The target is an OmpR/PhoB-type domain-containing protein from Bacillota; the sequence shown may be one domain of it.

Target sequence: MNPVEIDKHIFYDPEQKKLICDHKTIELTPYQTKILDLLVKADGHVVLRKDLMIALWQTEQYIGAGTLTTHISRLRQKLKKETGTPIICTAKGKGYYVPQTVEK

Starting binder, a minibinder of 82 residues: SDEDDLIEEIALMLFYEAVRENPKEAEKIFEEVFEMYAAIMRRRNGDSAATEERIRDFREMLKDFSDDVLDELEAEEEEEEQ

In silico complex, binder last:
């Protein structure tokens, strides 16, 4: 799978599972990497909250209140600080997505 | 630090639990959690410019978190009524 352009100067390499901004690799935790990988591979489509929870924790039950929401918020803030863009969008009432942006 | 990251996580989870119990008080709970976080960070790390920047960053994150929490709770309510 070819590198995905998320925004100007921001790319995700799905084979190496690396986020790159202005030619620099952005350090992500394993959970942050898994979240971003799932959202980018959805090609701009919404990934439901329950589907993310199943992929991350093998269950949508008993993970603790707000655990996914906490991980998303912290990742979004990190991406904003590191790249200038939060990258991850909320689809109200459903889940999350990463918009696809292609220059030219 | 690890400890600052833990304080942040606790504050977010306290916000979540309080708003889940009383969603109509979300604005009041927001201010209470933010002031608690700011007080803790100033006590631990001082009043430096770096500490104040982290406090401002947390407020921004808490705002985004609050929006997602309220959206999540509304979606759960709709599912239960079907």
């Amino acid at each position: 799978m070819n590198p995905v352009e998320i925004d100007k100067h921001i790319f995700y390499d799905p084979e190496q599972k690396k986020l790159i901004c202005d030619h620099k690799t952005i350090e992500l935790t394993p959970y942050q990497t898994k979240i971003l990988d799932l959202l980018v591979k959805a090609d701009g489509h919404v990934v439901l909250r329950k589907d993310l929870m199943i992929a991350l924790w093998q269950t949508e039950q008993y993970i603790g209140a707000g655990t996914l929401t906490t991980h998303i918020s912290r990742l979004r803030q990190k991406l904003k600080k590191e790249t200038g863009t939060p990258i991850i969008c909320t689809a109200k009432g459903k889940g999350y997505y990463v918009p696809q942006t292609v220059e030219k | 630090s690890d400890e600052d990251d833990l304080i942040e996580e606790i504050a977010l989870m306290l916000f979540y639990e309080a708003v889940r119990e009383n969603p109509k008080e979300a604005e009041k709970i927001f201010e209470e959690v933010f002031e608690m976080y700011a007080a803790i960070m100033r006590r631990r790390n001082g009043d430096s410019a770096a500490t104040e920047e982290r406090i401002r960053d947390f407020r921004e994150m808490l705002k985004d978190f609050s929006d997602d929490v309220l959206d999540e709770l509304e979606a759960e309510e709709e599912e239960e009524e079907q």

Every structure, contact and binding effect described here was computed, not measured in a laboratory.

The first variant carries D68L, on the binder's helix 3. According to the structural model, D68L leaves binding to the target about unaffected, so the starting design remains the running best. D68 forms a salt bridge with the target's R76 and a hydrogen bond to its T90. L68 gives up both and packs on T69, S73 and T90 instead. Greasy contact probably makes up for the lost polar pairing, helped perhaps by a new salt bridge from the binder's D64 to R76.

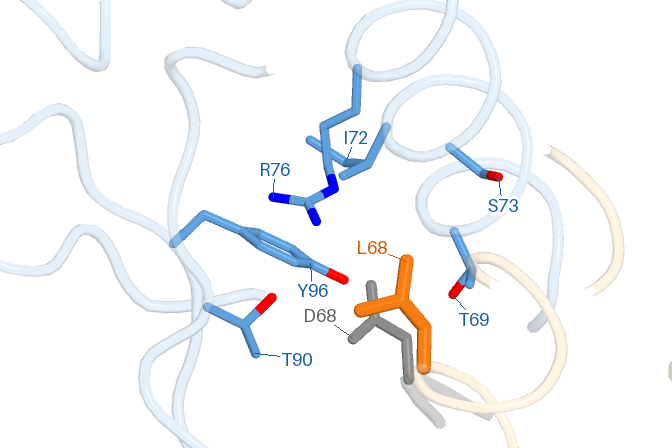
Close-up of D68L, with the old side chain in gray, the new one in orange and target residues in blue, including T69, S73, R76 and T90. Each close-up shows one of several predicted models, with close polar atoms joined by dashes; a bond that most other predictions lack is treated as absent in the text.

The next variant makes two edits on helix 1, E8Y and M13Q. Change: E8Y with M13Q. Predicted effect on the binder's hold on the target: much looser. The running best is kept. Before the edits, E8 pairs with the target's R74 and M13 packs on G66. Afterwards the model settles on no dependable placement for either Y8 or Q13, so the new contacts can't explain the drop. Losing the negative charge near R74 may contribute, but the two edits are not separated.

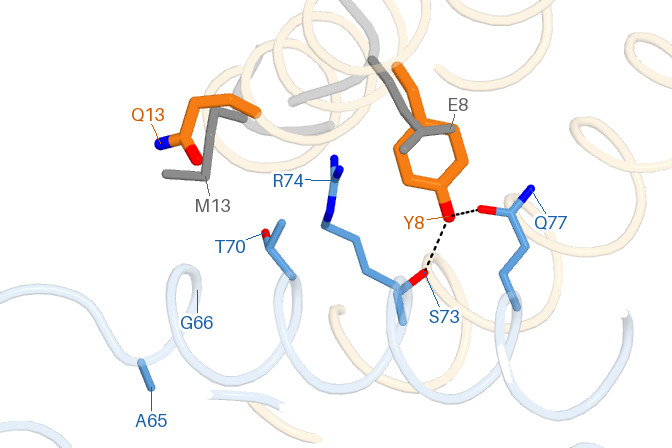
Close-up of E8Y and M13Q, with target residues including G66, T70 and R74.

E21N, on helix 1, and E60W, on helix 3, come together in the next variant. Here's what the pair does to this binder: it raises predicted affinity, and both edits are carried forward. Residue 21 has no steady target contact before or after. E60 has a salt bridge with the target's K80, whereas W60 packs on R76, Q77, K80 and P86. The broad aromatic surface likely accounts for much of the gain, though the pairing leaves that unproven. It comes despite the loss of D5's salt bridge with R74 and A75's packing on G93.

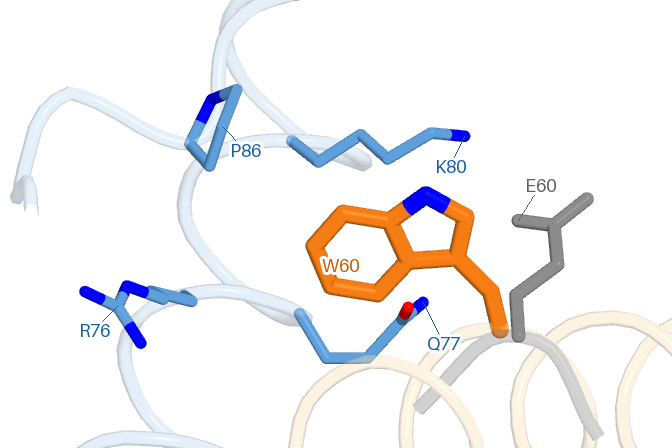
Close-up of E60W beside target residues R76, Q77, K80 and P86.

On helix 3, the next edit is E72M. So, the E72M variant versus the running best: they are predicted to bind about the same, and E72 stays. E72 has a salt bridge with the target's R49 and a hydrogen bond to T69. M72 loses both but packs on R49, A65 and T69. Nearby, the binder's D68 switches its salt bridge from R76 to R49. That switch may help offset the charge removed at position 72.

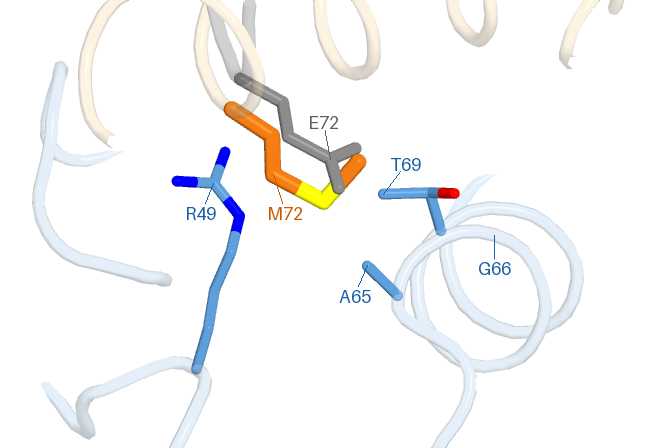
Close-up of E72M, with target residues R49, A65, G66 and T69.

Two more helix 3 edits, E53D and D71Y, make up the next variant. According to the structural model, E53D plus D71Y decreases binding to the target, so neither is kept. E53 has a salt bridge with the target's K81, while the shorter D53 makes no steady contact. D71 packs on K92 and hydrogen-bonds to the backbone of G93; Y71 keeps the K92 packing and adds T90, but loses the hydrogen bond. Lost polar contacts at either position could be to blame, and this variant cannot say which matters more.

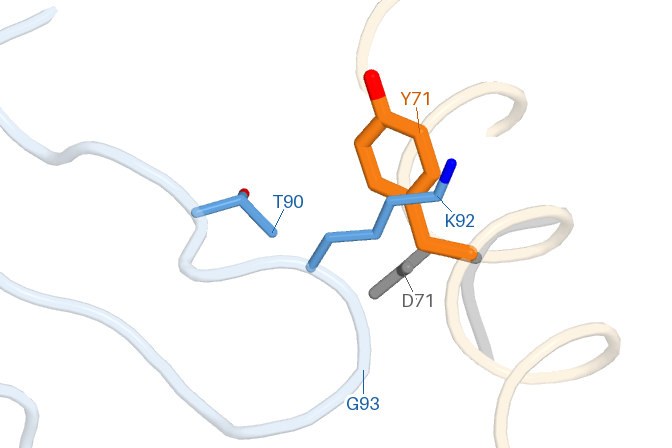
Close-up of D71Y, with target residues T90, K92 and G93.

The next variant shortens a side chain in the middle of helix 3. Change: F65V. Predicted effect on the binder's hold on the target: tighter. V65 joins the running best. F65 packs on the target's T69, T70 and S73, while V65 touches only T69 and T70. Over on helix 1, however, L12 now packs on T70 and R74, and M13 on G66. The smaller side chain may leave room for helix 1 to sit closer, trading one large contact for several.

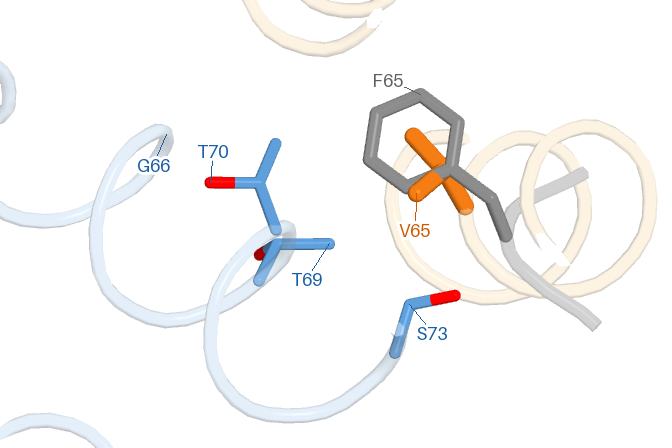
Close-up of F65V, with target residues G66, T69, T70 and S73.

L12, one of those helix 1 residues, is edited next, to D. Here's what L12D does to this binder: it sharply lowers predicted affinity, so L12 is retained. L12 packs on the target's T70 and R74. D12 still touches T70 and even gains a salt bridge with R74. That new pairing evidently doesn't compensate, probably because a charged side chain replaces a greasy one where contact is close.

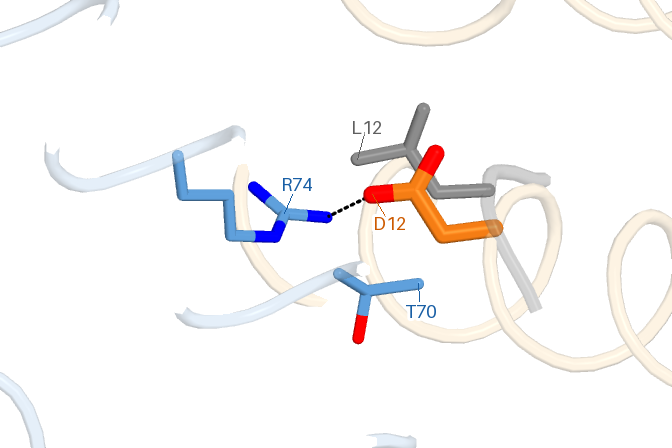
Close-up of L12D beside target residues T70 and R74.

Positions 8 and 13 return in a variant with E8I and M13E. So, the E8I and M13E variant versus the running best: they are predicted to bind about the same, and the running best stands. I8 packs on the target's R74 where E8 had a salt bridge with it. E13 trades M13's packing on G66 for packing and a hydrogen bond at T67, while keeping T70. The variant in effect moves a negative charge from one position to the other, which may be why little changes overall.

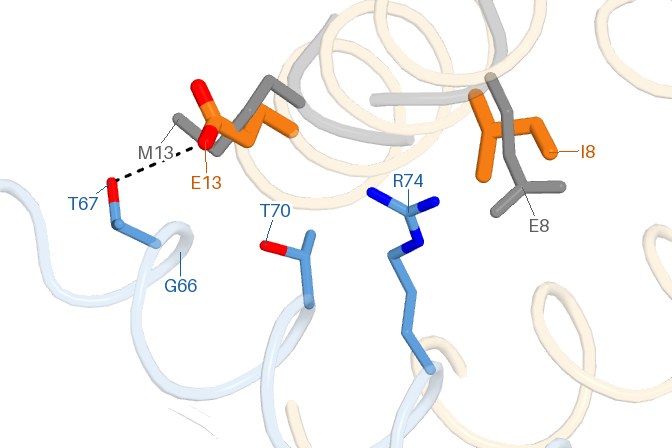
Close-up of E8I and M13E, with target residues G66, T67, T70 and R74.

Next comes V65I, one carbon larger than the valine now in the running best. According to the structural model, V65I leaves binding to the target about unaffected, and V65 stays. V65 packs on the target's T69 and T70; I65 keeps both and adds S73. The two side chains are alike in shape and greasiness, so the small extra contact seems to add little.

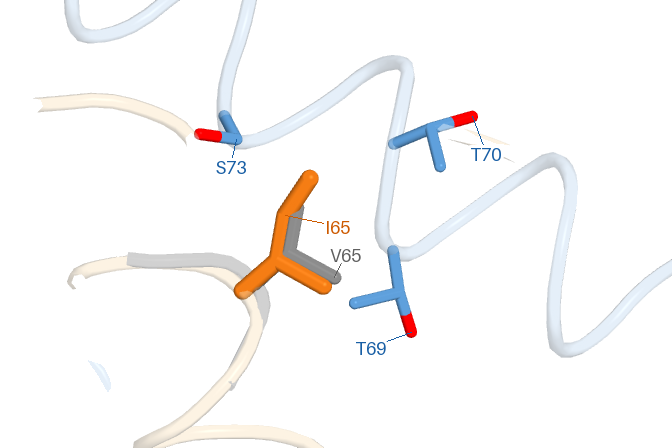
Close-up of V65I, with target residues T69, T70 and S73.

The next edit, on helix 1, replaces an acid with an aromatic ring. Change: E9F. Predicted effect on the binder's hold on the target: tighter. F9 is carried forward. E9 packs on the target's R74 and forms a salt bridge with it. F9 gives up the charge pairing but packs on T70, H71 and R74. The wider nonpolar contact is the likely source of the gain, and it outweighs the loss of T70 contacts by the binder's M13 and V65.

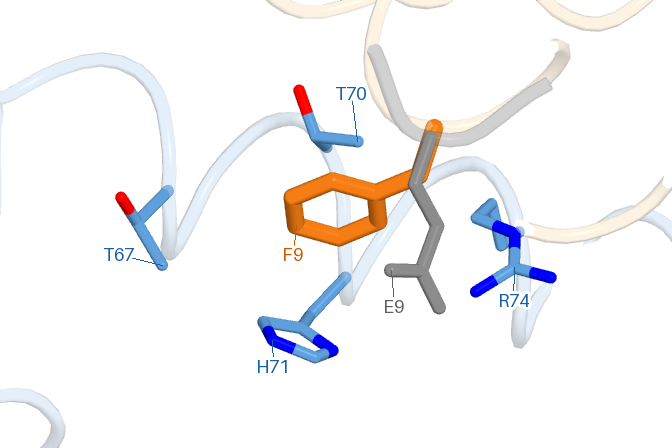
Close-up of E9F, with target residues T67, T70, H71 and R74.

Further along helix 1, the next variant carries Y16H. Here's what Y16H does to this binder: it lowers predicted affinity, and Y16 is retained. Both Y16 and H16 pack on the target's A65, G66 and T69, so the listed contacts don't explain the loss. Histidine's smaller, more polar ring may simply cover less surface. A new salt bridge from the binder's D71 to R49 does not rescue the variant.

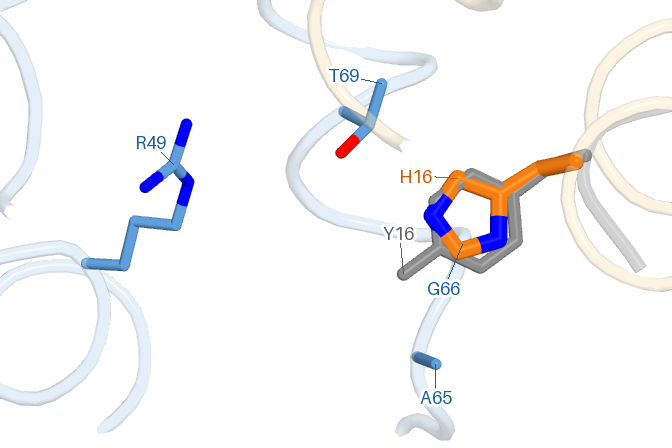
Close-up of Y16H, with target residues R49, A65, G66 and T69.

M13T, on helix 1, is paired with M36R, on helix 2. So, the M13T and M36R variant versus the running best: they are predicted to bind about the same, and neither edit is adopted. M13 packs on the target's G66 and T67; T13 instead hydrogen-bonds to T70, while the binder's F9 picks up packing on T67. Those gains may balance the lost methionine contact. Residue 36 has no steady target contact in either form.

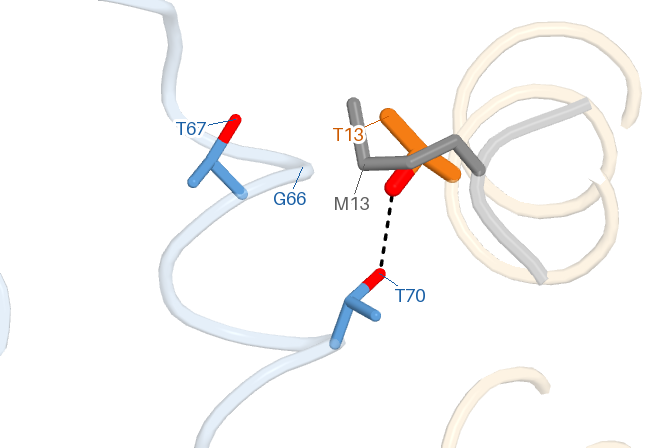
Close-up of M13T, with target residues G66, T67 and T70.

The next variant makes two edits on helix 3, W60F and M61I. According to the structural model, W60F with M61I greatly decreases binding to the target, so W60 and M61 stay. W60 packs on the target's R76, Q77, K80 and P86, but F60 makes only slight contact with Q77. I61 keeps M61's packing on S73, R74 and Q77 and loses the hydrogen bond from its backbone to S73. The smaller ring at 60 is the likelier culprit, though the edits were made together.

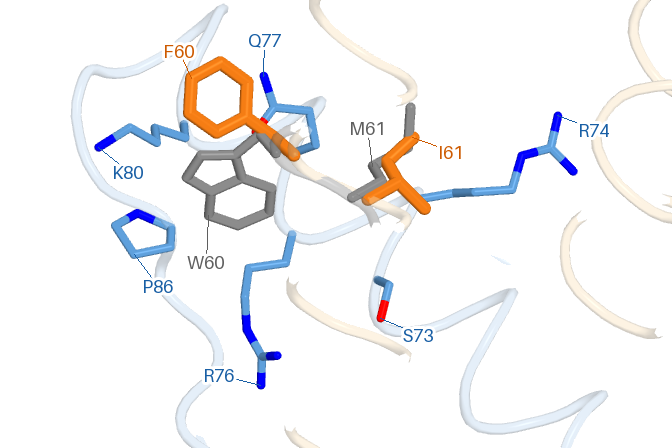
Close-up of W60F and M61I, with target residues S73, R74, R76, Q77, K80 and P86.

E72M now gets a second test, in a binder that has V65 and F9. Change: E72M. Predicted effect on the binder's hold on the target: neither clearly tighter nor looser. E72 stays. M72 keeps the packing on the target's R49 but loses the salt bridge there and the hydrogen bond to T69. As before, the binder's D68 turns from R76 to R49, and it now hydrogen-bonds to T69 as well. A neighboring acid seems able to take over much of E72's role.

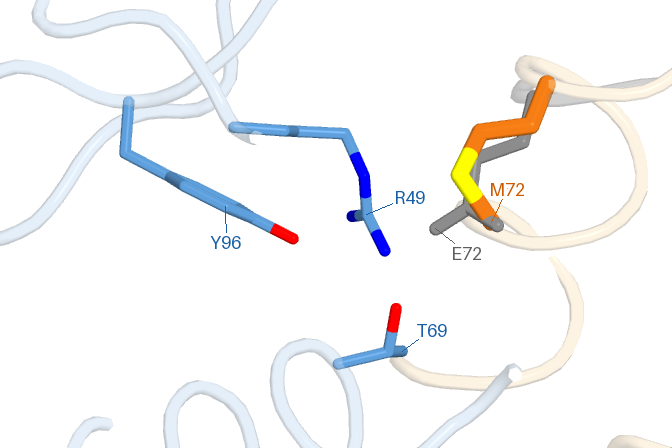
Close-up of E72M in the newer background, with target residues R49, T69 and Y96.

M36R is next, this time by itself. Here's what M36R does to this binder: it keeps predicted affinity about unchanged, and M36 is retained. Neither side chain on helix 2 has a steady target contact, which fits the flat result. It also suggests that M13T, earlier paired with this edit, is close to neutral in its own right.

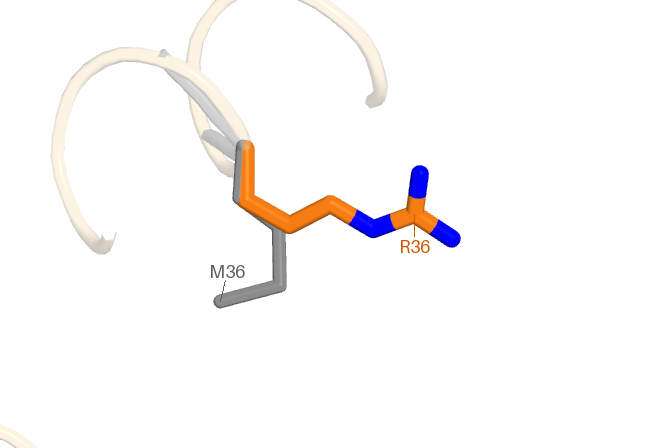
Close-up of M36R, where no target residue is near enough to be drawn.

The next variant joins F9A, on helix 1, to D68E, on helix 3. So, the F9A and D68E variant versus the running best: they are predicted to bind about the same, and the running best is unchanged. A9 barely reaches the target's R74, whereas F9 packs on T70, H71 and R74. E68 keeps D68's salt bridge with R76 and its hydrogen bonds to T90 and Y96, and adds packing on T90. The contacts don't clearly show what offsets the loss of the ring.

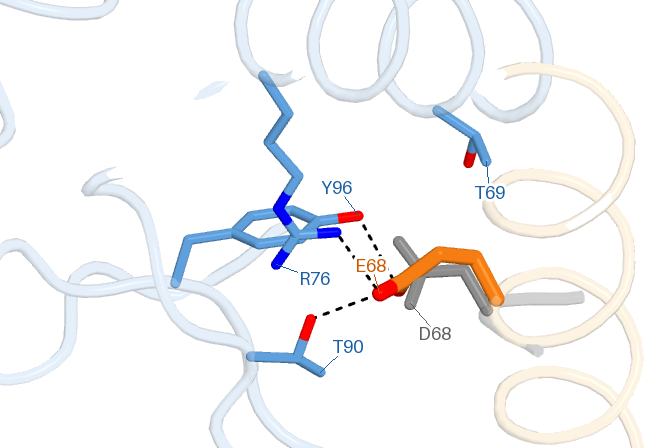
Close-up of D68E, with target residues T69, R76, T90 and Y96.

F9M, on helix 1, and W60E, on helix 3, are tried together next. According to the structural model, F9M plus W60E greatly decreases binding to the target, and both aromatic residues are kept. M9 packs on the same target residues as F9: T70, H71 and R74. E60, by contrast, only grazes Q77 and K80, losing W60's packing on R76 and P86. The drop therefore probably comes mostly from position 60, although F9M is not tested alone.

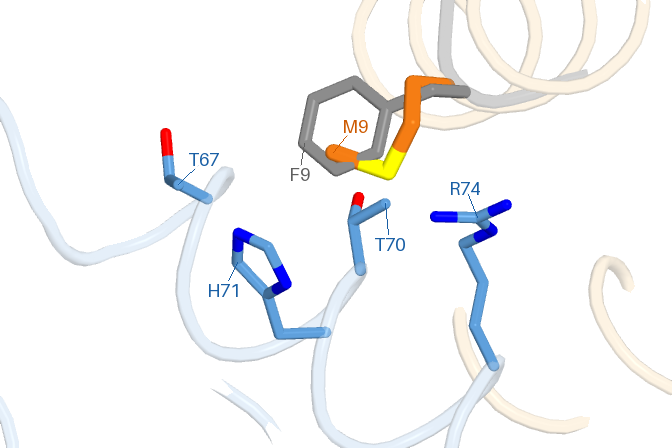
Close-up of F9M, with target residues T67, T70, H71 and R74.

Two helix 3 acids are removed in the next variant, D57A and D68T. Change: D57A with D68T. Predicted effect on the binder's hold on the target: about the same. Neither edit is carried forward. A57 still packs on the target's Q77 but loses D57's hydrogen bond to it and the salt bridge with K81. T68 still packs on T69 without D68's polar links to R76, T90 and Y96. These charged contacts, likely exposed to water, may contribute little net binding.

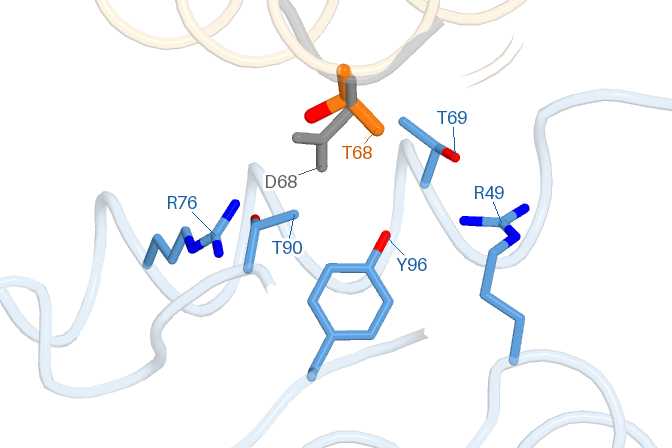
Close-up of D68T, with target residues R49, T69, R76, T90 and Y96.

Position 12 on helix 1 is edited once more, to the longer acid. Here's what L12E does to this binder: it sharply lowers predicted affinity, and L12 stays. Like D12 before it, E12 packs on the target's T70 and forms a salt bridge with R74. The extra length brings no rescue, which again suggests that this position needs a nonpolar side chain more than another charge.

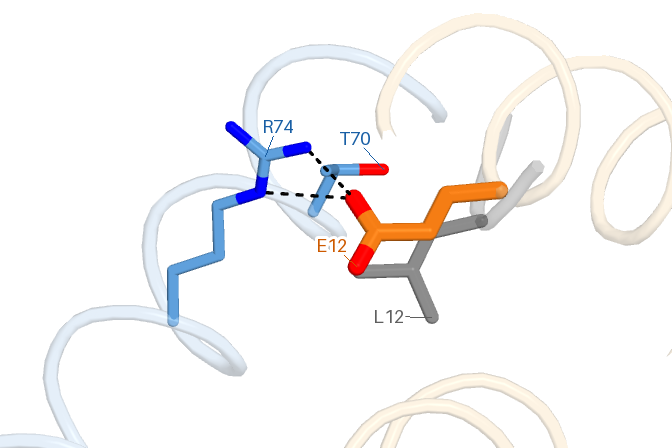
Close-up of L12E beside target residues T70 and R74.

The overall best is the variant formed when E9F joined E21N, E60W and F65V. It is predicted to bind far tighter than the starting design.

Final binder sequence: SDEDDLIEFIALMLFYEAVRNNPKEAEKIFEEVFEMYAAIMRRRNGDSAATEERIRDFRWMLKDVSDDVLDELEAEEEEEEQ

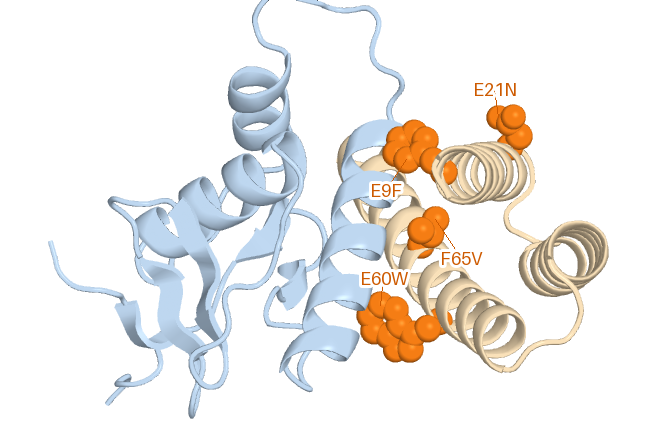
The whole final complex, with the target in pale blue, the binder in pale orange and the side chains that differ from the start as orange spheres.

For this target, the predictions favor a binder that lays nonpolar and aromatic side chains from two helices against the surface around the target's T70, R74 and Q77. On helix 1, position 12 wants a greasy residue such as L: both acids fail badly there, even with a salt bridge to R74. Position 9 gains from F over E, though A came out even when paired with D68E, so the need for a ring is not settled. Position 16 favors Y over H.

On helix 3, position 60 favors W, which spans R76, Q77, K80 and P86; F and E both coincide with large predicted losses, each alongside a second edit. Position 65 favors a compact V or I over F.

Acids suit the rim, where the target offers R49, R76, K80 and K81, but single ones often look replaceable. L at 68 and M at 72 are each neutral alone. D71, which reaches G93's backbone, looks worth keeping, although it was tested only together with E53D. Position 13 remains open: T and E appear tolerated, while Q fell sharply in company with E8Y.

The main things to avoid are charge at position 12 and the loss of the broad ring at position 60. A new salt bridge does not by itself promise tighter predicted binding.